Reading a nanobody interface with an integron gene cassette protein

The target is a bacterial integron gene cassette protein, possibly a single domain of it. The site is mostly helical surface, with a short stretch of strand and a loop alongside. The binder is a 112-residue nanobody. All structures and binding outcomes here are computed, and none has been measured.

Target sequence: MKDLLFVYVDVDDTLVEKTDEGDRPKPAVVRHVCELHKQGALLYCWSTGGEDHARATAQKLGIEGCFAGFLHKPHIFIDDQSAAEWPGFLHVRPDELQTFEDYRREVEKRAE

Starting nanobody: EVQLVESGGGLVQAGGSLRLSCVASGIGANFDMAAWYRQPPGNERDWVATIIYGYTGYADSVKGRFTVSRDNAKNTLYLQMNSLEPEDTATYYCWDIENQIWGQGTLVTVSS

Modelled complex:
């Protein structure tokens, strides 16, 4: 059995586009989250606006069920390595989405 | 401009079934990314079910009893509600996630 992919998904300027008129969904990212969930990825939603903001946004979009949990982004990250140094770490921008299989392949490559 | 019209609500006895419909009209109308919500009397609007391409998701309170589906040829979103309970009494709304458009609602009353 292949290892689970753990995916952390940001809210502002990722799931939604912040505008002067309010938050608007970014449809490609919303669809992507749902696809990753269906394919077996374990997803968490997090925000500098906090857990309640992350949950409320996912609820408004009708995709709360795609996420295993909701978090405040950390102010302090205590680790002997930066995230960039973690085996298999991959940072993906919302305009550079790839397939689930592409992610699995790239994560495995970076873990070696 | 996309417009959504719900129908199929009414009075039903507990244990009964109803099928709600939501017809989308206007240029760009479709239900690629859509949801059902409900507003119980005197309460806030609660998420019920979501359909996004190949993903369907349900609130815990309706899992196994409700089924969301769509017919793209008719631009119609459906909610099949089985084993209805008095707590399902609410005004039901369809929501086009991509266009951020709500329908006007259809009232469902479940008598004990």
């Amino acid at each position: 059995m292949k290892d689970l992919l753990f995916v952390y998904v940001d809210v502002d300027d990722t799931l939604v586009e912040k505008t002067d008129e309010g938050d608007r969904p970014k449809p490609a990212v919303v669809r992507h989250v749902c696809e990753l969930h269906k394919q077996g990825a374990l997803l968490y939603c997090w925000s500098t606006g906090g857990e309640d903001h992350a949950r409320a946004t996912a609820q408004k979009l009708g995709i709360e069920g795609c996420f295993a949990g909701f978090l405040h982004k950390p102010h302090i990250f205590i680790d002997d390595q930066s995230a960039a140094e973690w085996p298999g770490f991959l940072h993906v921008r919302p305009d550079e989405l790839q397939t689930f299989e592409d992610y699995r392949r790239e994560v495995e490559k970076r873990a070696e | 401009e996309v417009q959504l019209v719900e129908s199929g609500g009414g009075l039903v006895q507990a244990g009964g079934s109803l099928r709600l419909s939501c017809v989308a009209s206007g240029i760009g109308a479709n239900f690629d990314m859509a949801a059902w919500y409900r507003q119980p009397p005197g309460n806030e609007r609660d998420w019920v079910a979501t359909i996004i391409y190949g993903y369907t998701g349900y609130a815990d309170s309706v899992k196994g009893r409700f089924t969301v589906s769509r017919d793209n040829a008719k631009n119609t979103l459906y909610l099949q509600m089985n084993s209805l309970e008095p707590e399902d009494t609410a005004t039901y709304y369809c929501w086009d996630i991509e266009n951020q458009i709500w329908g006007q609602g259809t009232l469902v009353t479940v008598s004990s």

Numbering runs sequentially along each chain, not by an antibody scheme. On the target, one helical stretch runs from P27 to K38 and another region from Q59 to C66, with G62 in a loop, while R24 and P25 lie in the strand. Each mutant is compared with the parent, the best design so far. Changes are always in the binder, and the residues they contact are always the target's.

The first mutant, Y55D in CDR2, is predicted to be unfavorable for binding. The parent's tyrosine lies against target C34, H37 and C66, whereas the mutant has no reliable placement. A small, charged aspartate probably cannot cover the surface that the ring does.

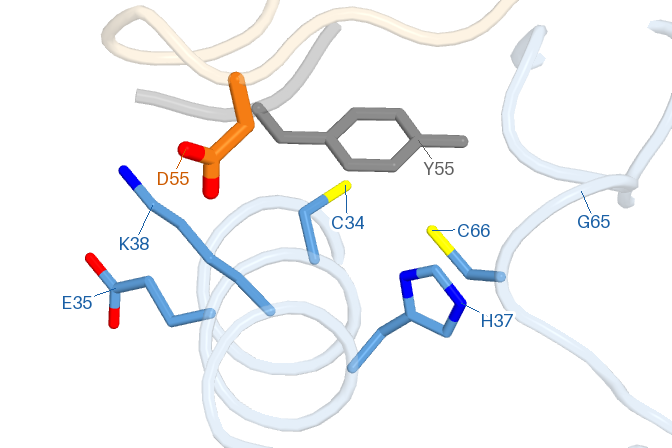
Y55D overlaid on the parent's pose near target C34, H37 and C66, with the old side chain gray, the new one orange and target residues blue. Dashes in these pictures mark polar contacts in a single prediction; the description keeps to bonds found in a majority of the models.

Carrying G54R and Y55R in CDR2 and E98Y in CDR3, the binder is expected to interact more weakly than the parent. In the parent, G54 hydrogen-bonds through its backbone to target K38, Y55 covers its patch and E98 touches P27. The mutant's pose is uncertain, and no one change can be blamed.

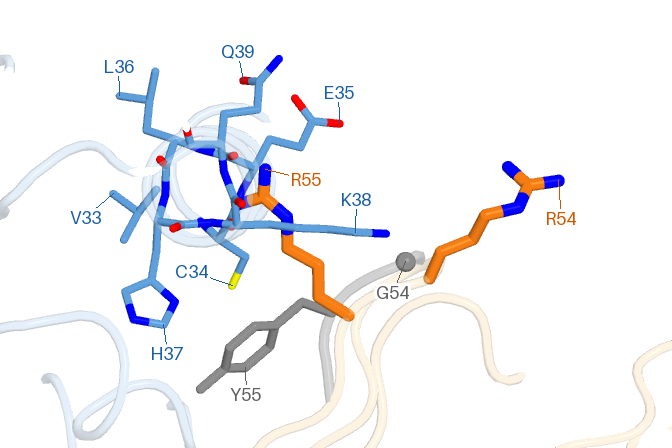
G54R and Y55R overlaid on the parent's pose beside target C34, H37 and K38.

On this prediction, Y55M would make binding weaker. No convincing pose emerges. Methionine is hydrophobic but has no flat face, which suggests that greasiness alone is not enough against C34, H37 and C66.

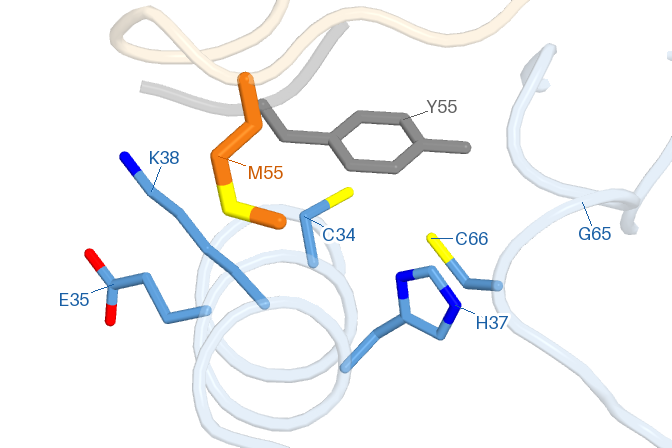
Y55M superimposed on the parent's pose near target C34, H37 and C66.

For the E98D mutant, the computed strength of binding shrinks, and the pose is left in doubt. Aspartate keeps the charge but is one carbon shorter, so it may fall short of target P27.

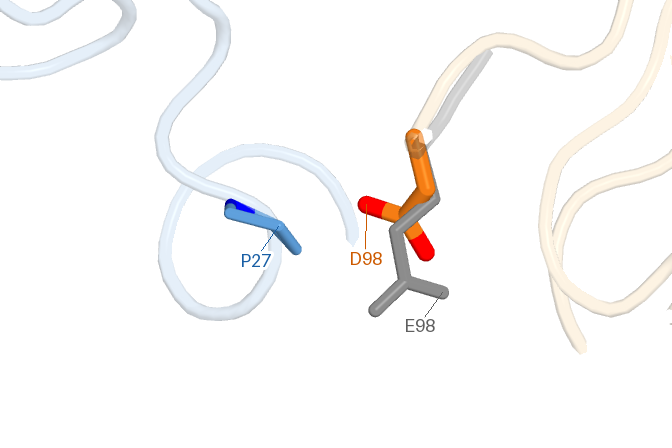
E98D overlaid on the parent's pose beside target P27.

I52K, in CDR2, is modelled as a weaker binder than the parent. Isoleucine rests against target C34, while the lysine mutant cannot be placed with confidence. Putting a charge into a nonpolar contact is a likely cost.

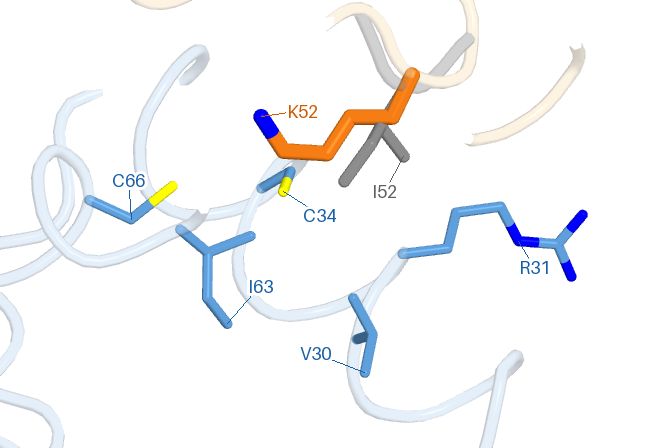
I52K superimposed on the parent's pose near target V30, C34 and I63.

T50Q, also in CDR2, is predicted to be unfavorable. Threonine sits against target G62 and hydrogen-bonds to its backbone. Glycine lets a partner come very close, so the longer glutamine may not fit, though the mutant has no dependable pose to check.

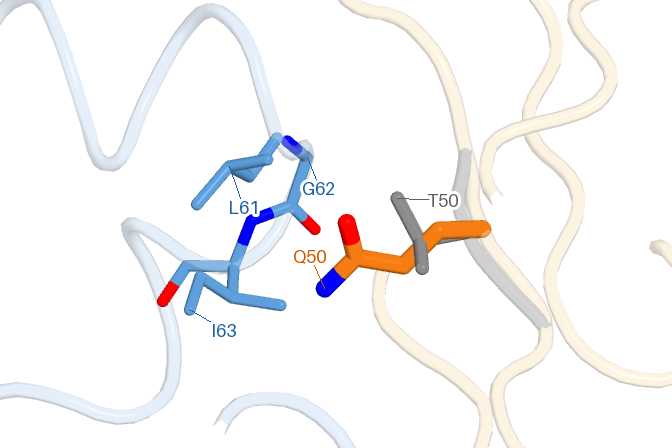
T50Q overlaid on the parent's pose by target L61, G62 and I63.

With I97M in CDR3, the binder is expected to interact more strongly, and this mutant becomes the parent. Isoleucine only grazes target P25 and L61, while methionine settles against P25 and V30. Its longer, flexible chain seems to reach further into this nonpolar patch.

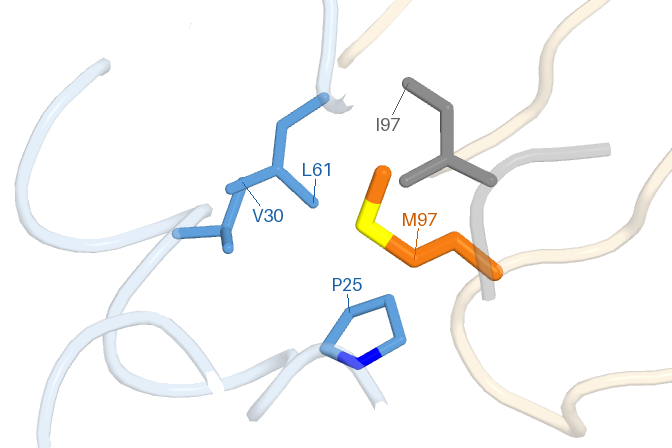
I97M among target P25, V30 and L61.

T50S would, by prediction, make binding much weaker. Threonine touches target G62, but the serine mutant finds no trustworthy pose. Serine keeps the hydroxyl and lacks the methyl, so together with T50Q this suggests a close fit to threonine's shape.

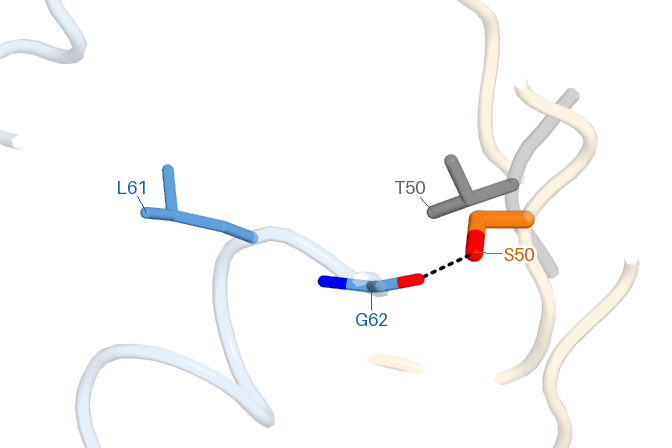
T50S beside target L61 and G62.

For Y53E in CDR2, the computed strength of binding grows, and the change is kept. Tyrosine touches and hydrogen-bonds to target R31. Glutamate stays against it and forms a salt bridge, and binder E98 now bridges to R31 too. This charge pairing apparently outweighs the like charge of nearby target E35.

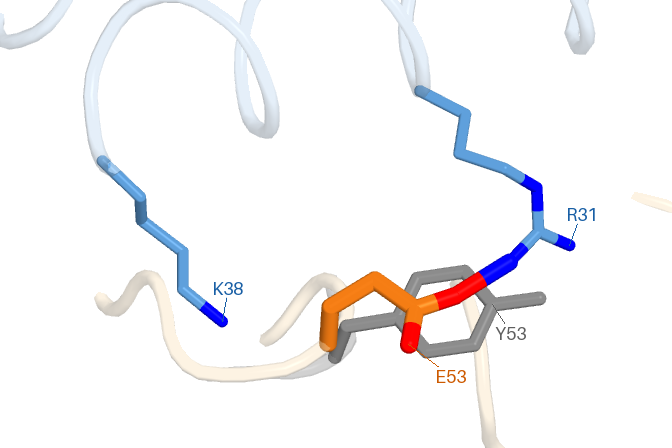
Y53E with target R31 and K38.

Y55R alone is modelled as a far weaker binder. In this parent, tyrosine contacts target C34, I63, G65 and C66 and hydrogen-bonds to the backbone of G62 and G65. Arginine keeps only C66 and adds a hydrogen bond to H37. Other contacts rearrange, with binder I52 leaving C34, but losing the ring's broad coverage is the likeliest cause.

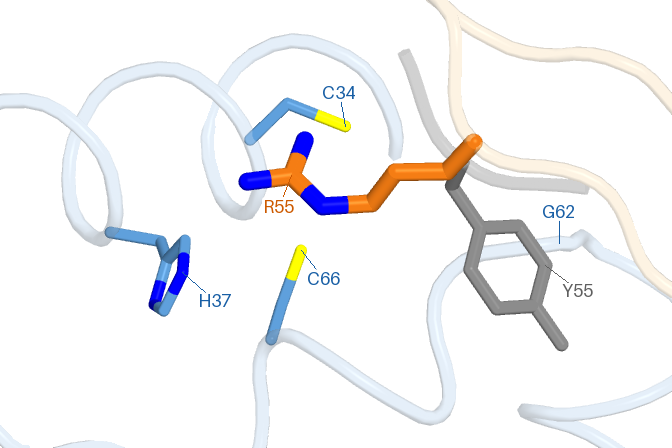
Y55R near target C34, H37, G62 and C66, with the parent overlaid on the mutant's pose.

I52V is predicted to be favorable and is carried forward. The smaller side chain trades target C34 for I63. Binder T50 gains L61 and a hydrogen bond to the K60 backbone, and binder E53 gains a salt bridge to K38. Meanwhile binder Y37 loses its bond to K60, W47 leaves G62 and Y55 leaves I63. Valine may let the loop seat better, but Y55R shows most of these shifts too, so they alone do not explain the gain.

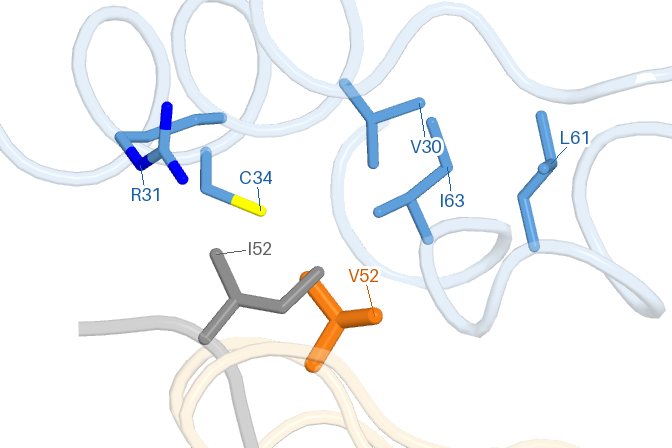
I52V among target V30, C34, L61 and I63.

Carrying F31L in CDR1 with N99K and Q100F in CDR3, the binder is expected to interact more strongly, and all three changes stay. Binder positions 31 and 99 make no lasting contact before or after. Q100 touches target R24 and hydrogen-bonds to it and to the P25 backbone, whereas F100 lies against R24 and P27. Binder E98 also regains contact with P27. Aromatic rings suit arginine and proline surfaces, but the credit belongs to the set.

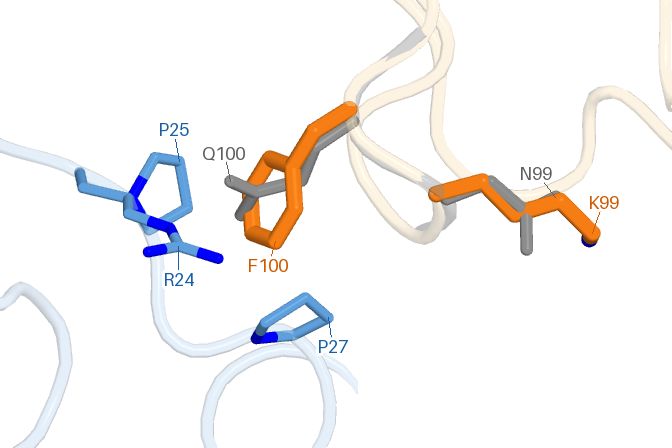
Q100F and N99K near target R24, P25 and P27.

On this prediction, E98L would make binding much weaker. Leucine still touches target P27 but cannot form the salt bridge to R31. Taken with E98D, this suggests that the position needs both glutamate's charge and its reach.

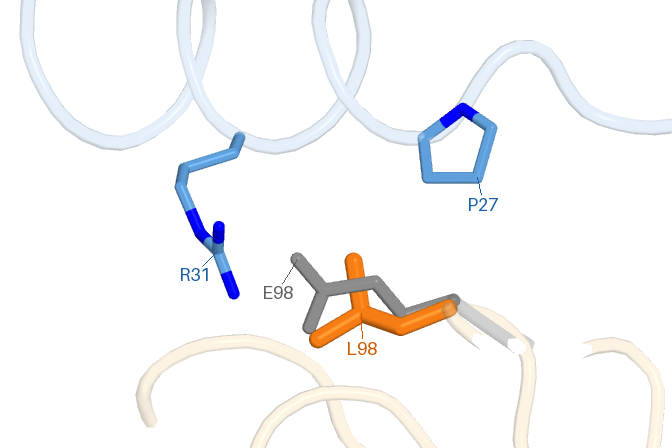
E98L beside target P27 and R31.

For M33W in CDR1, the computed strength of binding drops sharply. Tryptophan touches the same target residues as methionine, P27, V30 and R31, and binder E53 loses its backbone hydrogen bond to K38. These contacts do not account for so large a drop, though the rigid, bulky ring may crowd the helix.

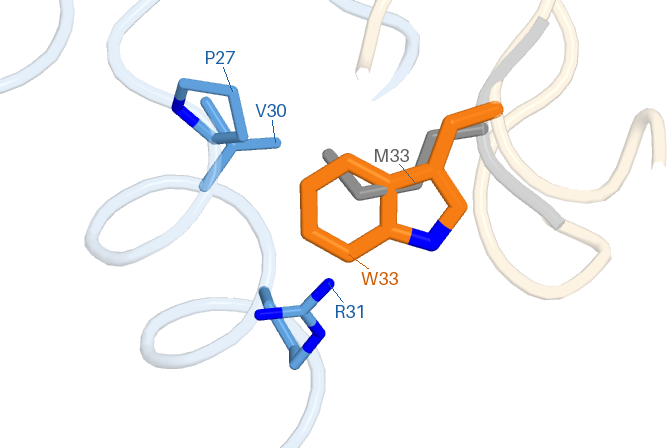
M33W against target P27, V30 and R31.

The mutant combining V52I, M97V and E98W is modelled as a far weaker binder, with no settled pose. In the parent, V52 touches target V30 and I63, M97 touches P25 and L61, and E98 touches P27 and bridges to R31. Other mutants make each change suspect, but their shares cannot be separated here.

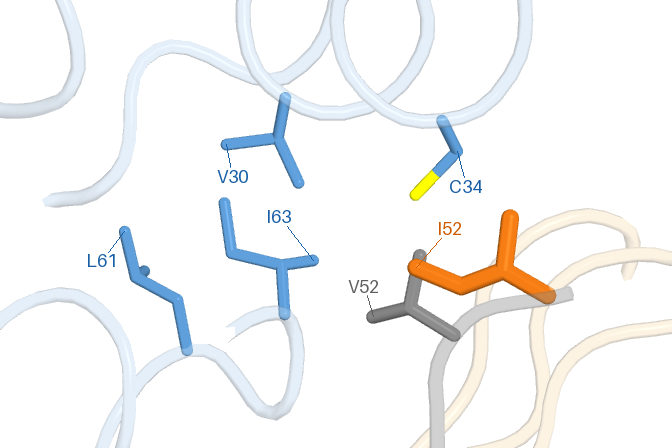
V52I near target V30, C34, L61 and I63.

E53D has essentially no predicted effect, so the parent stands. Aspartate keeps both the salt bridge and the backbone hydrogen bond to target K38. It gives up the bridge to R31, but touches C34 and is no longer close to E35, and these effects plausibly cancel.

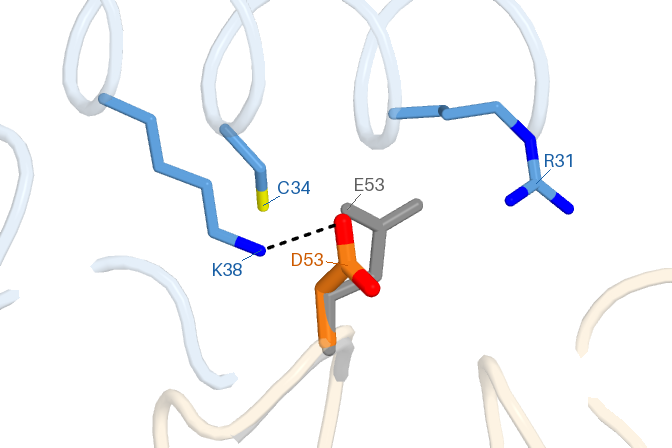
E53D with target R31, C34 and K38.

With M33A, the binder is expected to interact more weakly than the parent. Alanine makes none of methionine's contacts with target P27, V30 and R31. Binder E53 also loses its R31 bridge and its backbone bond to K38, and F100 leaves P27. Methionine thus seems to fill a space and steady its neighbors.

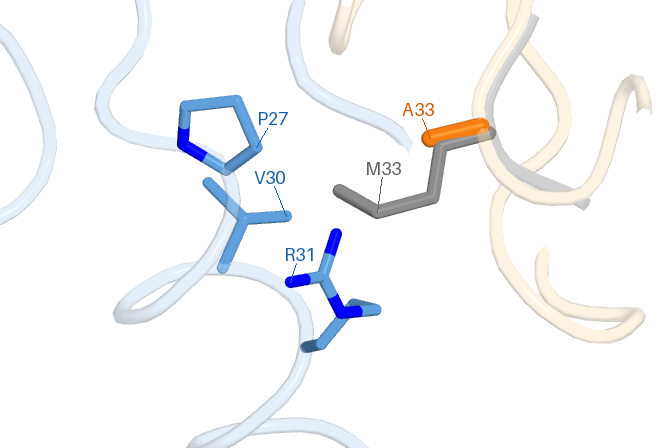
M33A facing target P27, V30 and R31.

Y55F would leave predicted binding about the same, and it is not adopted. Phenylalanine keeps the contacts with target C34, H37, K38 and C66. The hydrogen bond to H37 goes, as does binder E53's backbone bond to K38, at little apparent cost. The ring evidently matters more than the hydroxyl.

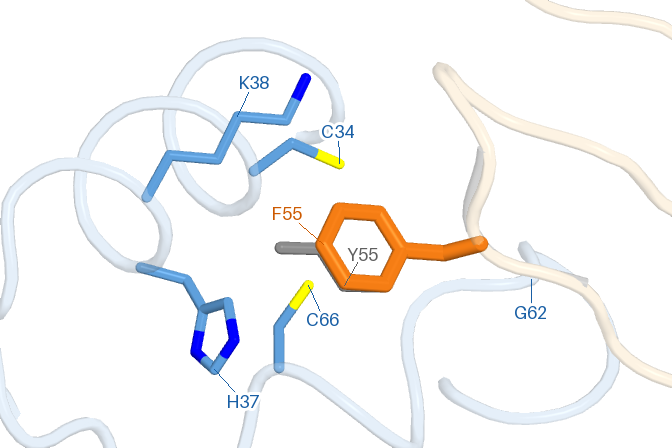
Y55F against target C34, H37, K38 and C66.

For the reversion M97I, the computed strength of binding falls steeply. Isoleucine keeps target P25 but loses L61, and binder E53's backbone bond to K38 goes again. Since Y55F tolerates that last loss, shorter reach into the nonpolar patch is the better explanation.

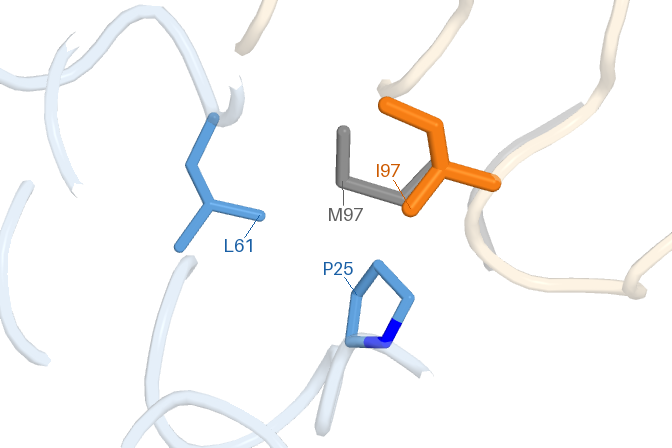
M97I beside target P25 and L61.

The best design carries F31L, I52V, Y53E, I97M, N99K and Q100F. It is predicted to bind far better than the start, with a confidently modelled interface.

Final nanobody: EVQLVESGGGLVQAGGSLRLSCVASGIGANLDMAAWYRQPPGNERDWVATIVEGYTGYADSVKGRFTVSRDNAKNTLYLQMNSLEPEDTATYYCWDMEKFIWGQGTLVTVSS

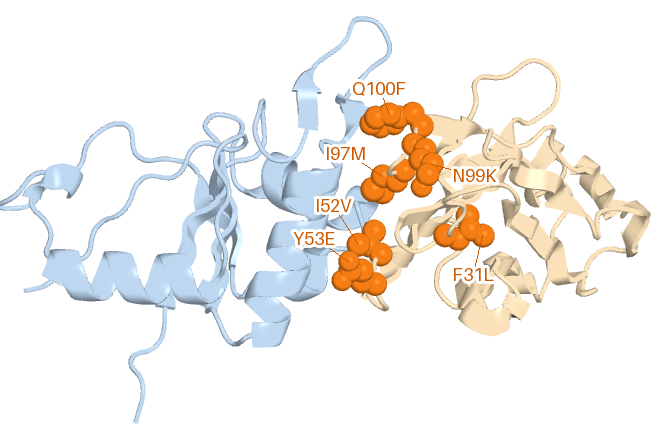
The final complex, with the target pale blue, the binder pale orange and side chains that differ from the start as orange spheres.

For this target, the predictions favor well-fitted nonpolar contacts flanked by acidic side chains. Binder positions 33 and 97 do best with flexible methionines, the first against target P27, V30 and R31 and the second reaching P25 and L61. Position 52 favors a small valine against V30 and I63, and position 50 a threonine against the backbone around K60 to G62. Position 55 needs an aromatic ring over C34, H37, K38 and C66. Glutamate at 98 pairs with R31, and either acid at 53 pairs with K38. Phenylalanine at 100 fits against R24 and P27, though it is only tested with other changes.

The predictions argue against charge at 52 or 55, a nonaromatic residue at 55, and a much larger or smaller side chain at 33. They also disfavor replacing T50 with serine or glutamine, returning to branched isoleucine at 97, and shortening or neutralizing E98.